# Reading a nanobody interface on a PTS EIIA domain

The surface this nanobody covers is largely helical. One stretch offers leucine, alanine, methionine and valine side chains around a histidine, while another helix contributes an arginine and a leucine. Loop and strand residues, including a second histidine, complete the site. The target is a PTS EIIA type-2 domain-containing protein from Lactobacillaceae.

Target sequence: MITSCRQEDALTELERAVTQQHVIDKPIDQLVDDIKKREQLGSTEIYPGIMMPHINEPYVNQTTVVVTRFTQQAKLLGHSGIRAAIFVLTNGATDALAEFMHLLVDPRPFEYLLDRHHTNADVKNYFIKGGEN

Starting nanobody sequence: QVQLQESGGGLVQPGGSLTLSCAASGYTFWYYSMGWFRQAPGKENEGVAAINGSSIWITYADSVKGRFTISRDNAKDTVYLRMNSLKPEDTAIYYCASMDIPDIYTKDPDYWGQGTQVTVSS

Backbone model:
Amino acid sequence: MITSCRQEDALTELERAVTQQHVIDKPIDQLVDDIKKREQLGSTEIYPGIMMPHINEPYVNQTTVVVTRFTQQAKLLGHSGIRAAIFVLTNGATDALAEFMHLLVDPRPFEYLLDRHHTNADVKNYFIKGGEN
Amino acid sequence: QVQLQESGGGLVQPGGSLTLSCAASGYTFWYYSMGWFRQAPGKENEGVAAINGSSIWITYADSVKGRFTISRDNAKDTVYLRMNSLKPEDTAIYYCASMDIPDIYTKDPDYWGQGTQVTVSS
């Protein structure tokens, strides 16, 4: 599981994380296109100001989560007022994805993510430790 | 052994109501997202509603918004679909499904129930 927390353009941060860890067997443009296609079917906003863009495709080599925070509210994938994005890339059901989705059982991870007193390192450690802070 | 068992289907008149239940066993229910899907005669499978483990993320198909309500009771390992203002086009076999992400557009849920028939006809 790969977790990244940035305050920049979310798609650029996704591309960096995916490339650095060899997460996919297809060009990055395919991933971006598939994310956009999924969002066109319906919003992936899971908490006010937080989107969870996701794909489930055979070209994903390992379940990967990329978390990006914006320094100011931003527009992402056609939606305004976005404060953070949680990108989820998977190839079918995996124990890693089930463990990650378990963290999202209550609102505390979202509230932790949006609290600007938490550094990007704090947020990364929170998700790695399964929310025990 | 994961098992999902739907119940509560039946014949109902247009404008009527039904509540579907899905009892889950053989896995850690509150860990997973759940969804309802339906397949009408001659049509492809269609996502209806989905809910995550904490009921924070709930999604509905546009065709059922305002009429259907998904909910879950993690103490009873059960997910529900309350259907109000039923229309003939709601006639379908309704399937409960377990999935990682509560997304009605998911192609491959992890586990499926056996299905329950809902028929809306005068």
């Amino acid at each position: 599981m790969i977790t990244s927390c940035r305050q920049e353009d979310a798609l650029t941060e996704l591309e960096r994380a995916v490339t650095q860890q060899h997460v996919i067997d297809k060009p990055i443009d395919q991933l971006v296109d598939d994310i956009k296609k999924r969002e066109q079917l319906g919003s992936t906003e899971i908490y006010p100001g937080i989107m969870m863009p996701h794909i489930n495709e055979p070209y994903v080599n390992q379940t990967t989560v990329v978390v990006t925070r914006f320094t100011q509210q931003a527009k992402l994938l056609g939606h305004s007022g976005i404060r953070a994005a949680i990108f989820v890339l998977t190839n079918g059901a995996t124990d890693a994805l089930a463990e990650f989705m378990h963290l999202l059982v209550d609102p505390r991870p979202f509230e932790y993510l949006l609290d600007r007193h938490h550094t990007n390192a704090d947020v990364k450690n929170y998700f790695i430790k399964g929310g025990e802070n | 052994q994961v098992q999902l068992q739907e119940s509560g289907g039946g014949l109902v008149q247009p404008g009527g109501s039904l509540t579907l239940s899905c009892a889950a066993s053989g896995y850690t229910f509150w860990y997973y997202s759940m969804g309802w899907f339906r397949q009408a005669p001659g049509k492809e499978n269609e996502g209806v509603a989905a809910i995550n483990g904490s009921s924070i993320w709930i999604t509905y198909a546009d065709s059922v918004k305002g009429r259907f309500t998904i909910s879950r009771d993690n103490a009873k390992d059960t997910v529900y679909l309350r259907m109000n203002s039923l229309k003939p086009e709601d006639t379908a076999i309704y399937y409960c499904a377990s999935m990682d992400i509560p997304d009605i557009y998911t192609k491959d849920p992890d586990y499926w129930g056996q299905g329950t028939q809902v028929t809306v006809s005068s």

All structures here, and all verdicts on whether a mutation helps, harms or preserves binding, are computed rather than measured. Residues are numbered sequentially along each chain, not by an antibody scheme. Each mutant is made from the best design so far, called the current lead, and compared with it.

## Asp100Leu

Asp100, in the binder's CDR3 loop, lies against the target's Ala93 and Leu97. Does Asp100Leu compromise recognition of the target?

No, predicted recognition improves greatly, and this mutant becomes the current lead. Leucine keeps both contacts and adds the target's Ala98, which the binder's Tyr32 stops touching. These neighbours are all nonpolar, so they probably suit a hydrocarbon side chain better than a carboxylate, which is costly to withdraw from water.

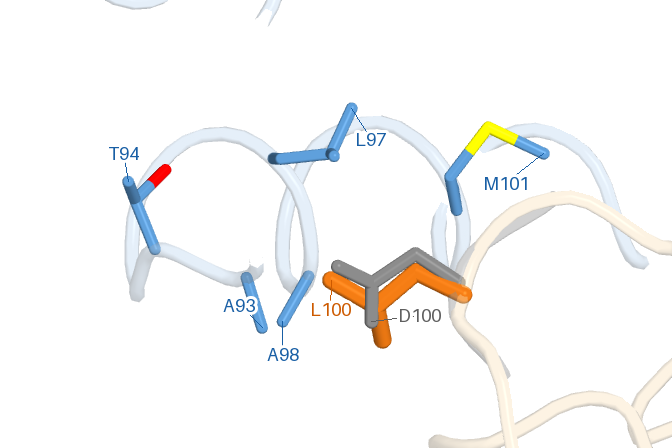
Asp100Leu beside the target's Ala93, Leu97 and Ala98, with the old side chain in gray, the new one in orange and target residues in blue. The close-ups each come from a single predicted structure, whose polar contacts are dashed; the text follows the consensus of the predictions, so the two can differ.

## Ser54Gly

In CDR2, the binder's Ser54 touches the target's Val105 and hydrogen-bonds to its backbone. Relative to the current lead, would Ser54Gly be expected to raise or lower binding?

Raise it, most likely, and the mutation is carried forward. Glycine only grazes Val105, but the binder's Asn52 gains a hydrogen bond to the backbone of the target's Leu104, and the binder's Ile56 now meets Val105. Removing the side chain may let the loop settle more favorably against the helix.

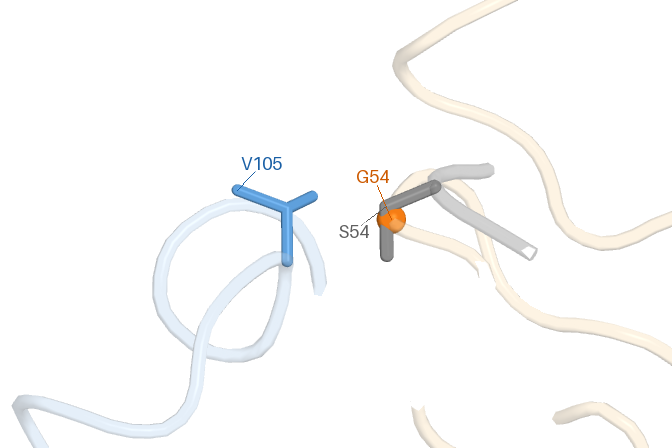
Ser54Gly next to the target's Val105.

## Tyr105Gln

The binder's Tyr105, in CDR3, rests on the target's Arg38 and Leu41 and hydrogen-bonds to the Leu41 backbone. Would the nanobody bind better or worse after Tyr105Gln?

Worse, by the prediction, so tyrosine stays. Glutamine reaches both residues but loses the hydrogen bond. Its thin, flexible chain is probably also a poor substitute for a broad aromatic ring.

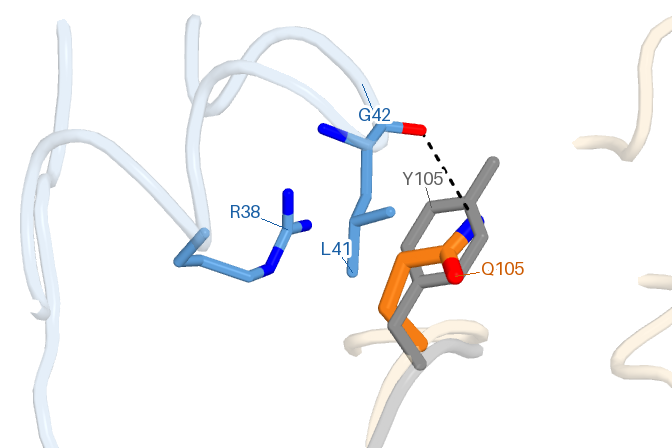
Tyr105Gln with the target's Arg38, Leu41 and Gly42.

## Asp103Ile

Asp103 in CDR3 forms a salt bridge with the target's Arg38, and both touches and hydrogen-bonds to the target's His54. How does Asp103Ile alter the way the binder recognises the target?

Predicted recognition worsens sharply, and the current lead stands. Isoleucine contacts the target's Thr44 and His54 but can make neither polar interaction. The binder's Tyr105 also loses its hydrogen bond, while its Trp57 and Ile101 part from the target's Met101 and Leu97 respectively. Unlike the aspartate at position 100, this one has partners for its charge, and it may help position the whole loop.

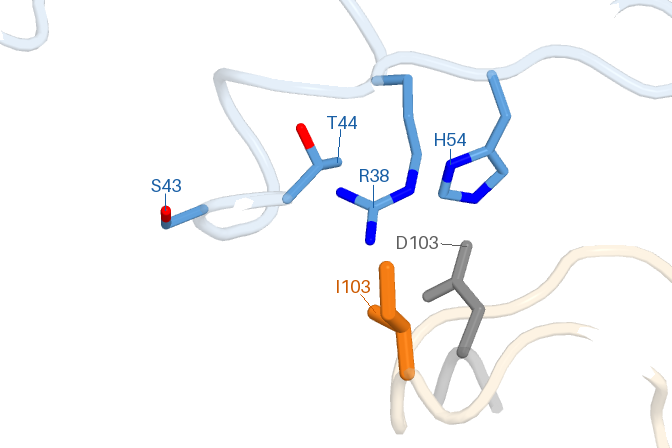
Asp103Ile among the target's Arg38, Thr44 and His54.

## Gly54Trp

The binder's Gly54 makes only glancing contact with the target's Val105. Does Gly54Trp compromise recognition?

Yes, severely in the model, so glycine is kept. Tryptophan does press on Val105, and a salt bridge appears between the binder's Lys107 and the target's Glu57, while the binder's Ile101 leaves the target's Met52. The added contacts do not account for the decline; the large ring may simply be hard to accommodate.

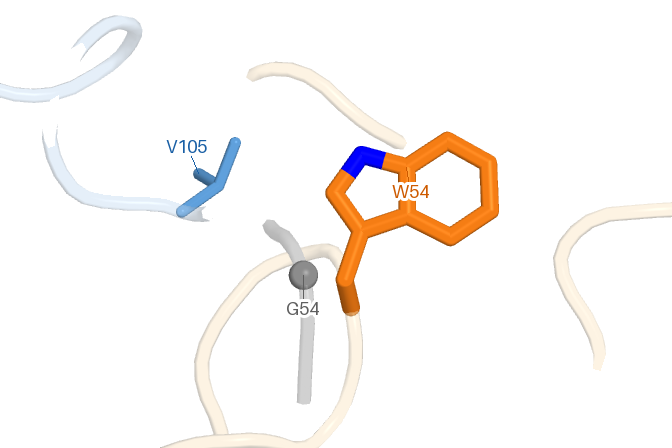
Gly54Trp beside the target's Val105.

## Leu100Gly

The binder's Leu100 sits against the target's Ala93, Leu97 and Ala98. Would Leu100Gly be expected to raise or lower binding?

Lower it, most likely, and by a wide margin, so leucine remains. Glycine merely brushes the target's Leu97 and Met101, and the binder's Ile101 loses its hold on both. Contacts gained by the binder's Tyr31, Tyr32 and Ile101 elsewhere do not compensate. Together with Asp100Leu, this suggests that position 100 benefits from nonpolar bulk, beyond simply being free of charge.

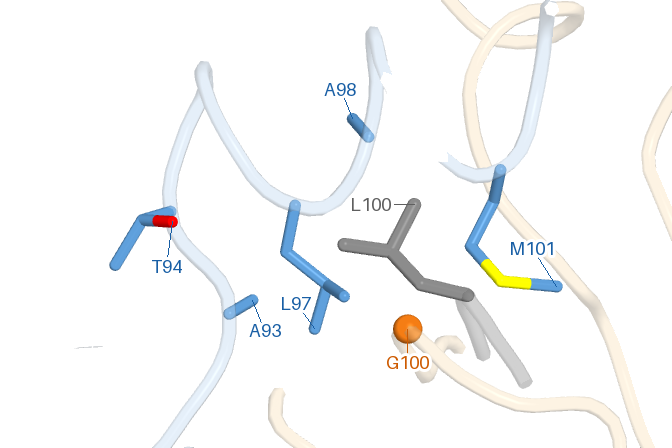
Leu100Gly with the target's Ala93, Leu97, Ala98 and Met101.

## Gly54Leu

With no side chain, the binder's Gly54 scarcely meets the target's Val105. Would binding be better or worse after Gly54Leu?

Much worse, according to the prediction, and the mutant is set aside. Leucine contacts Val105, but the binder's Asn52 loses its hydrogen bond to the target's Leu104. Ile56 and Trp57 in the same loop separate from the target's Pro107 and Met101 respectively. A reasonable hydrophobic pairing seems to come at the cost of unseating CDR2.

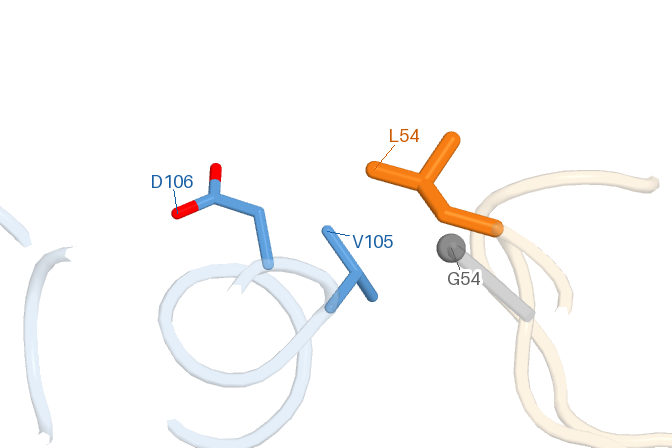
Gly54Leu near the target's Val105 and Asp106.

## Tyr105Asn

The binder's Tyr105 spans the target's Arg38 and Leu41, with a hydrogen bond to the latter's backbone. How does Tyr105Asn alter recognition?

Recognition is predicted to worsen, leaving the current lead in place. Asparagine still touches Leu41 but gives up both Arg38 and the hydrogen bond. It is probably too short to cover the surface that tyrosine does.

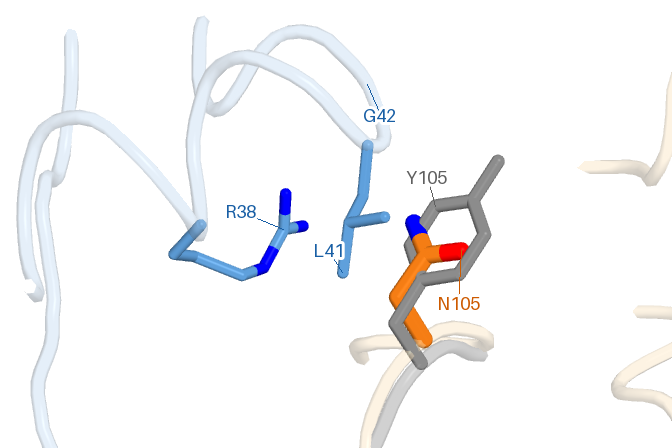
Tyr105Asn alongside the target's Arg38, Leu41 and Gly42.

## Trp57Ala

In the current lead, Trp57 of CDR2 lies on the target's Ile46, Met52 and Met101. Does Trp57Ala compromise recognition of the target?

No, computed recognition improves, and this mutant takes over as the current lead. Alanine retains only the Ile46 contact, while the binder's Ile101 gains one with the target's Val88. The contacts alone do not explain the improvement. Perhaps tryptophan is slightly too large for the space, and removing it lets CDR3 sit better.

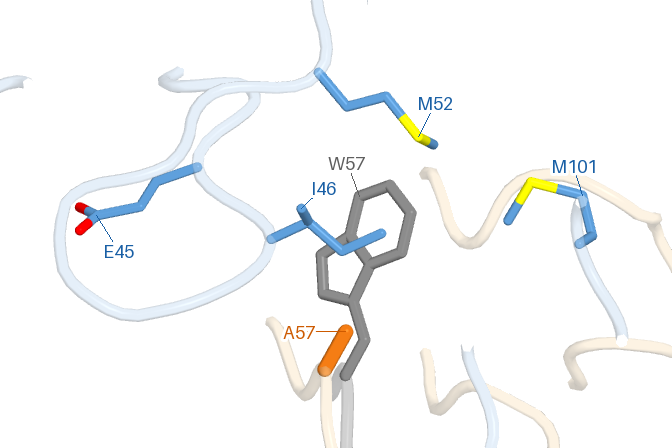
Trp57Ala with the target's Ile46, Met52 and Met101.

## Trp30Arg

Trp30, in the binder's CDR1, leans on the target's His102. Would Trp30Arg be expected to raise or lower binding?

Neither; predicted binding is about the same, and the mutation is not adopted. Arginine leaves His102 and only skims the target's Val105, and the binder's Tyr31 loses contact with the target's Ala98. The pairing of tryptophan with histidine apparently contributes little.

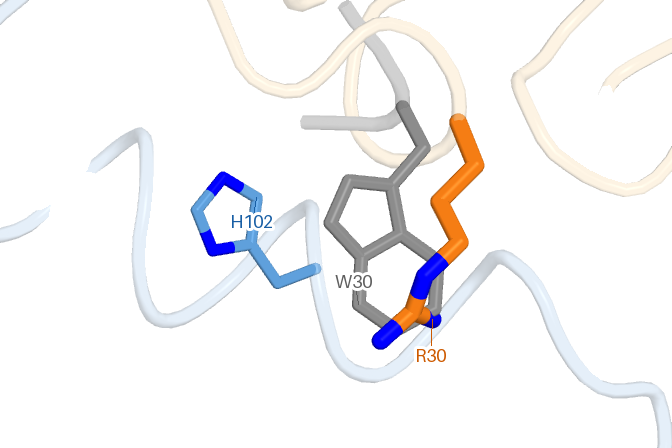
Trp30Arg next to the target's His102.

## Gly53Arg

Gly53 in CDR2 is only just in contact with the target's Val105. Would the nanobody bind better or worse after Gly53Arg?

Far worse, as modelled, so glycine stays. Arginine lies against Val105 and no other contact changes, which leaves the cause unclear. A long, charged side chain may be unwelcome beside valine, or the loop may need a backbone shape that glycine adopts easily.

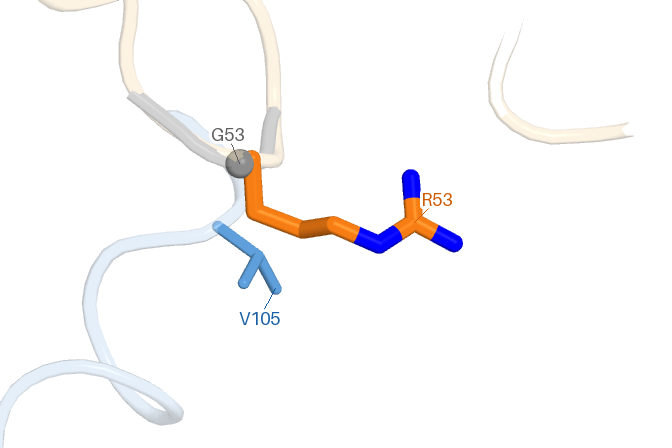
Gly53Arg beside the target's Val105.

## Ala57Ile

The binder's Ala57 touches the target's Ile46. How does Ala57Ile alter the way the binder recognises the target?

Predicted recognition is essentially unchanged, and the current lead keeps alanine. Isoleucine holds on to Ile46 and reaches the target's Leu104, but the binder's Ile101 loses the target's Val88. The gain and loss may cancel. This position seems to have room for a medium aliphatic side chain without needing one.

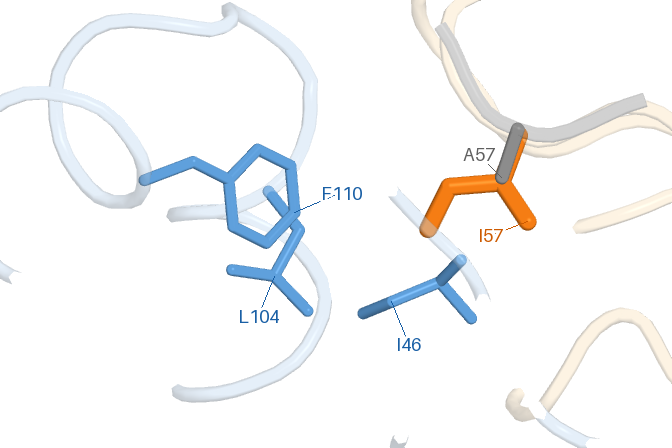
Ala57Ile among the target's Ile46, Leu104 and Phe110.

## Gly54Ser

The binder's Gly54 still lightly brushes the target's Val105. Does Gly54Ser, which restores the starting residue, compromise recognition?

Yes, predicted recognition falls steeply, and glycine is retained. Serine contacts Val105 without the hydrogen bond it makes in the starting design, and the binder's Asn52 loses its bond to the target's Leu104. Since serine, leucine and tryptophan all trail glycine, the loop probably needs either the clearance or the backbone freedom that glycine provides.

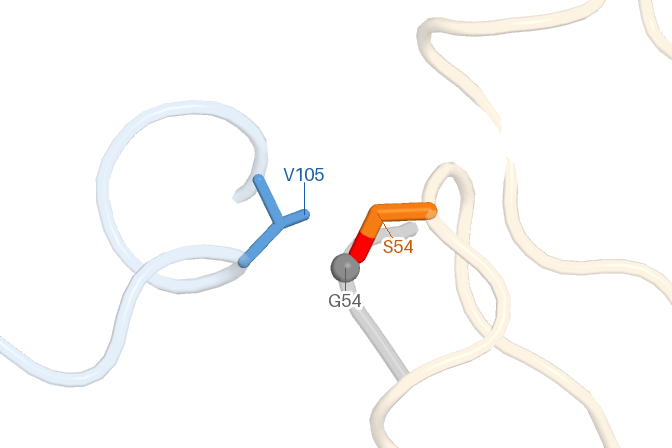
Gly54Ser with the target's Val105.

## Trp30Ser

The binder's Trp30 rests against the target's His102. Relative to the current lead, would Trp30Ser be expected to raise or lower binding?

Neither; it would likely leave binding much as it is, and the current lead is unchanged. Serine makes only faint contact with the target's His102 and Val105. With aromatic, charged and small polar residues faring alike, position 30 appears to carry little of the interface.

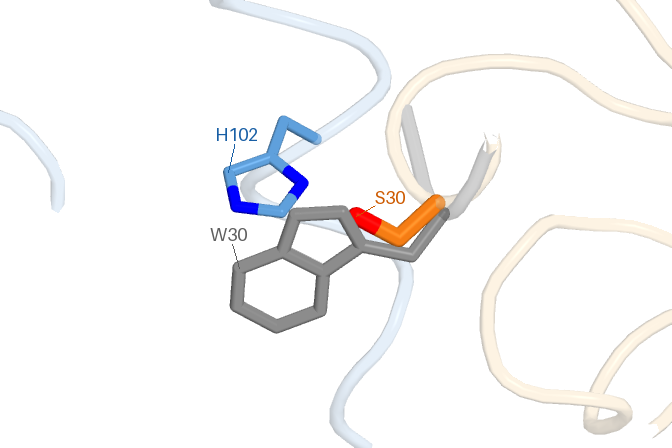
Trp30Ser near the target's His102.

## Tyr105Arg

The binder's Tyr105 covers the target's Arg38 and Leu41 and forms a hydrogen bond with the Leu41 backbone. Would binding be better or worse after Tyr105Arg?

Worse, the computation suggests, so the mutation is dropped. Arginine preserves both contacts and the hydrogen bond, though the binder's Ile101 loses the target's Val88. That bond therefore seems insufficient by itself. The ring's shape may matter, and a positive charge near Arg38 may add a penalty.

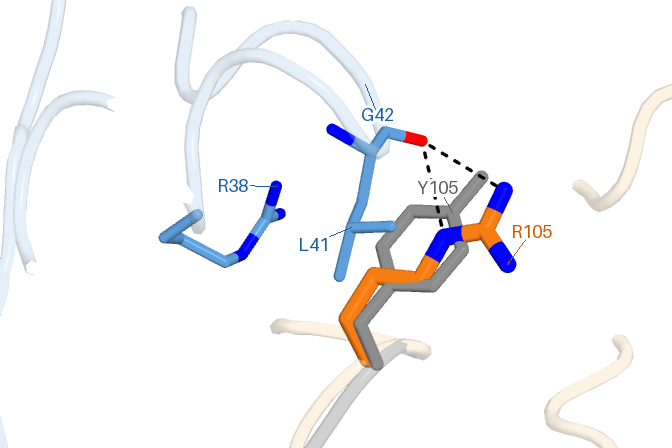
Tyr105Arg with the target's Arg38, Leu41 and Gly42.

## Tyr105Val

Tyr105 of the binder offers both a nonpolar surface to the target's Arg38 and Leu41 and a hydrogen bond to the Leu41 backbone. How does Tyr105Val alter recognition?

Modelled recognition worsens, and tyrosine is kept. Valine touches both residues but lacks the hydrogen bond, and the binder's Ile101 again leaves the target's Val88. Across the substitutions here, the likeliest reading is that tyrosine's advantage comes from combining a broad ring with a well-placed hydroxyl.

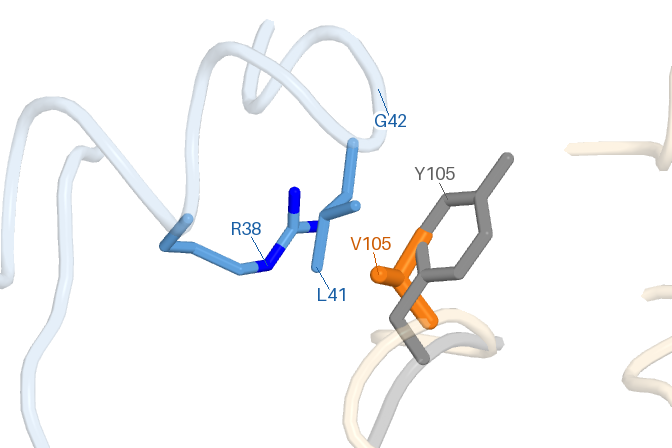
Tyr105Val beside the target's Arg38, Leu41 and Gly42.

## What this target wants from a binder

The best design of the series combines Asp100Leu, Ser54Gly and Trp57Ala. It is predicted to bind far better than the starting nanobody, and its interface is modelled with confidence.

Final nanobody sequence: QVQLQESGGGLVQPGGSLTLSCAASGYTFWYYSMGWFRQAPGKENEGVAAINGGSIAITYADSVKGRFTISRDNAKDTVYLRMNSLKPEDTAIYYCASMLIPDIYTKDPDYWGQGTQVTVSS

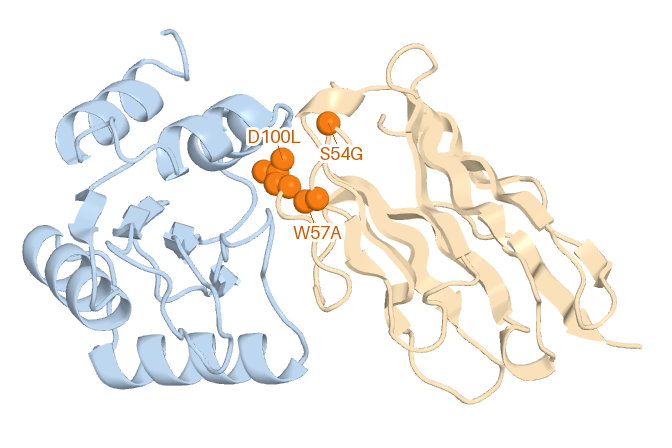
The whole final complex, with the target in pale blue, the binder in pale orange and the side chains that differ from the start as orange spheres.

In CDR3, the predictions favor matching each side chain to its own patch. Position 100 does best with a nonpolar residue such as leucine against the target's Ala93, Leu97 and Ala98, and poorly with aspartate or glycine. Position 103 favors aspartate over isoleucine, facing the target's Arg38 and His54. Position 105 favors tyrosine over glutamine, asparagine, arginine and valine against the target's Arg38 and Leu41. The binder's Ile101 contacts the target's His54, Val88, Leu97 and Met101, although no mutant tests its importance directly.

In CDR2, the predictions favor small residues: glycine at positions 53 and 54, and alanine or isoleucine rather than tryptophan at 57. In the best design, the binder's Asn52 hydrogen-bonds to the backbone of the target's Leu104, and its Ile56 lies among the target's Tyr47, Asp106, Pro107 and Phe110. Position 30 in CDR1 appears tolerant. The changes the predictions penalize most are adding side chains at 53 or 54 opposite the target's Val105, emptying position 100, and replacing the aspartate at 103 with a hydrophobic residue.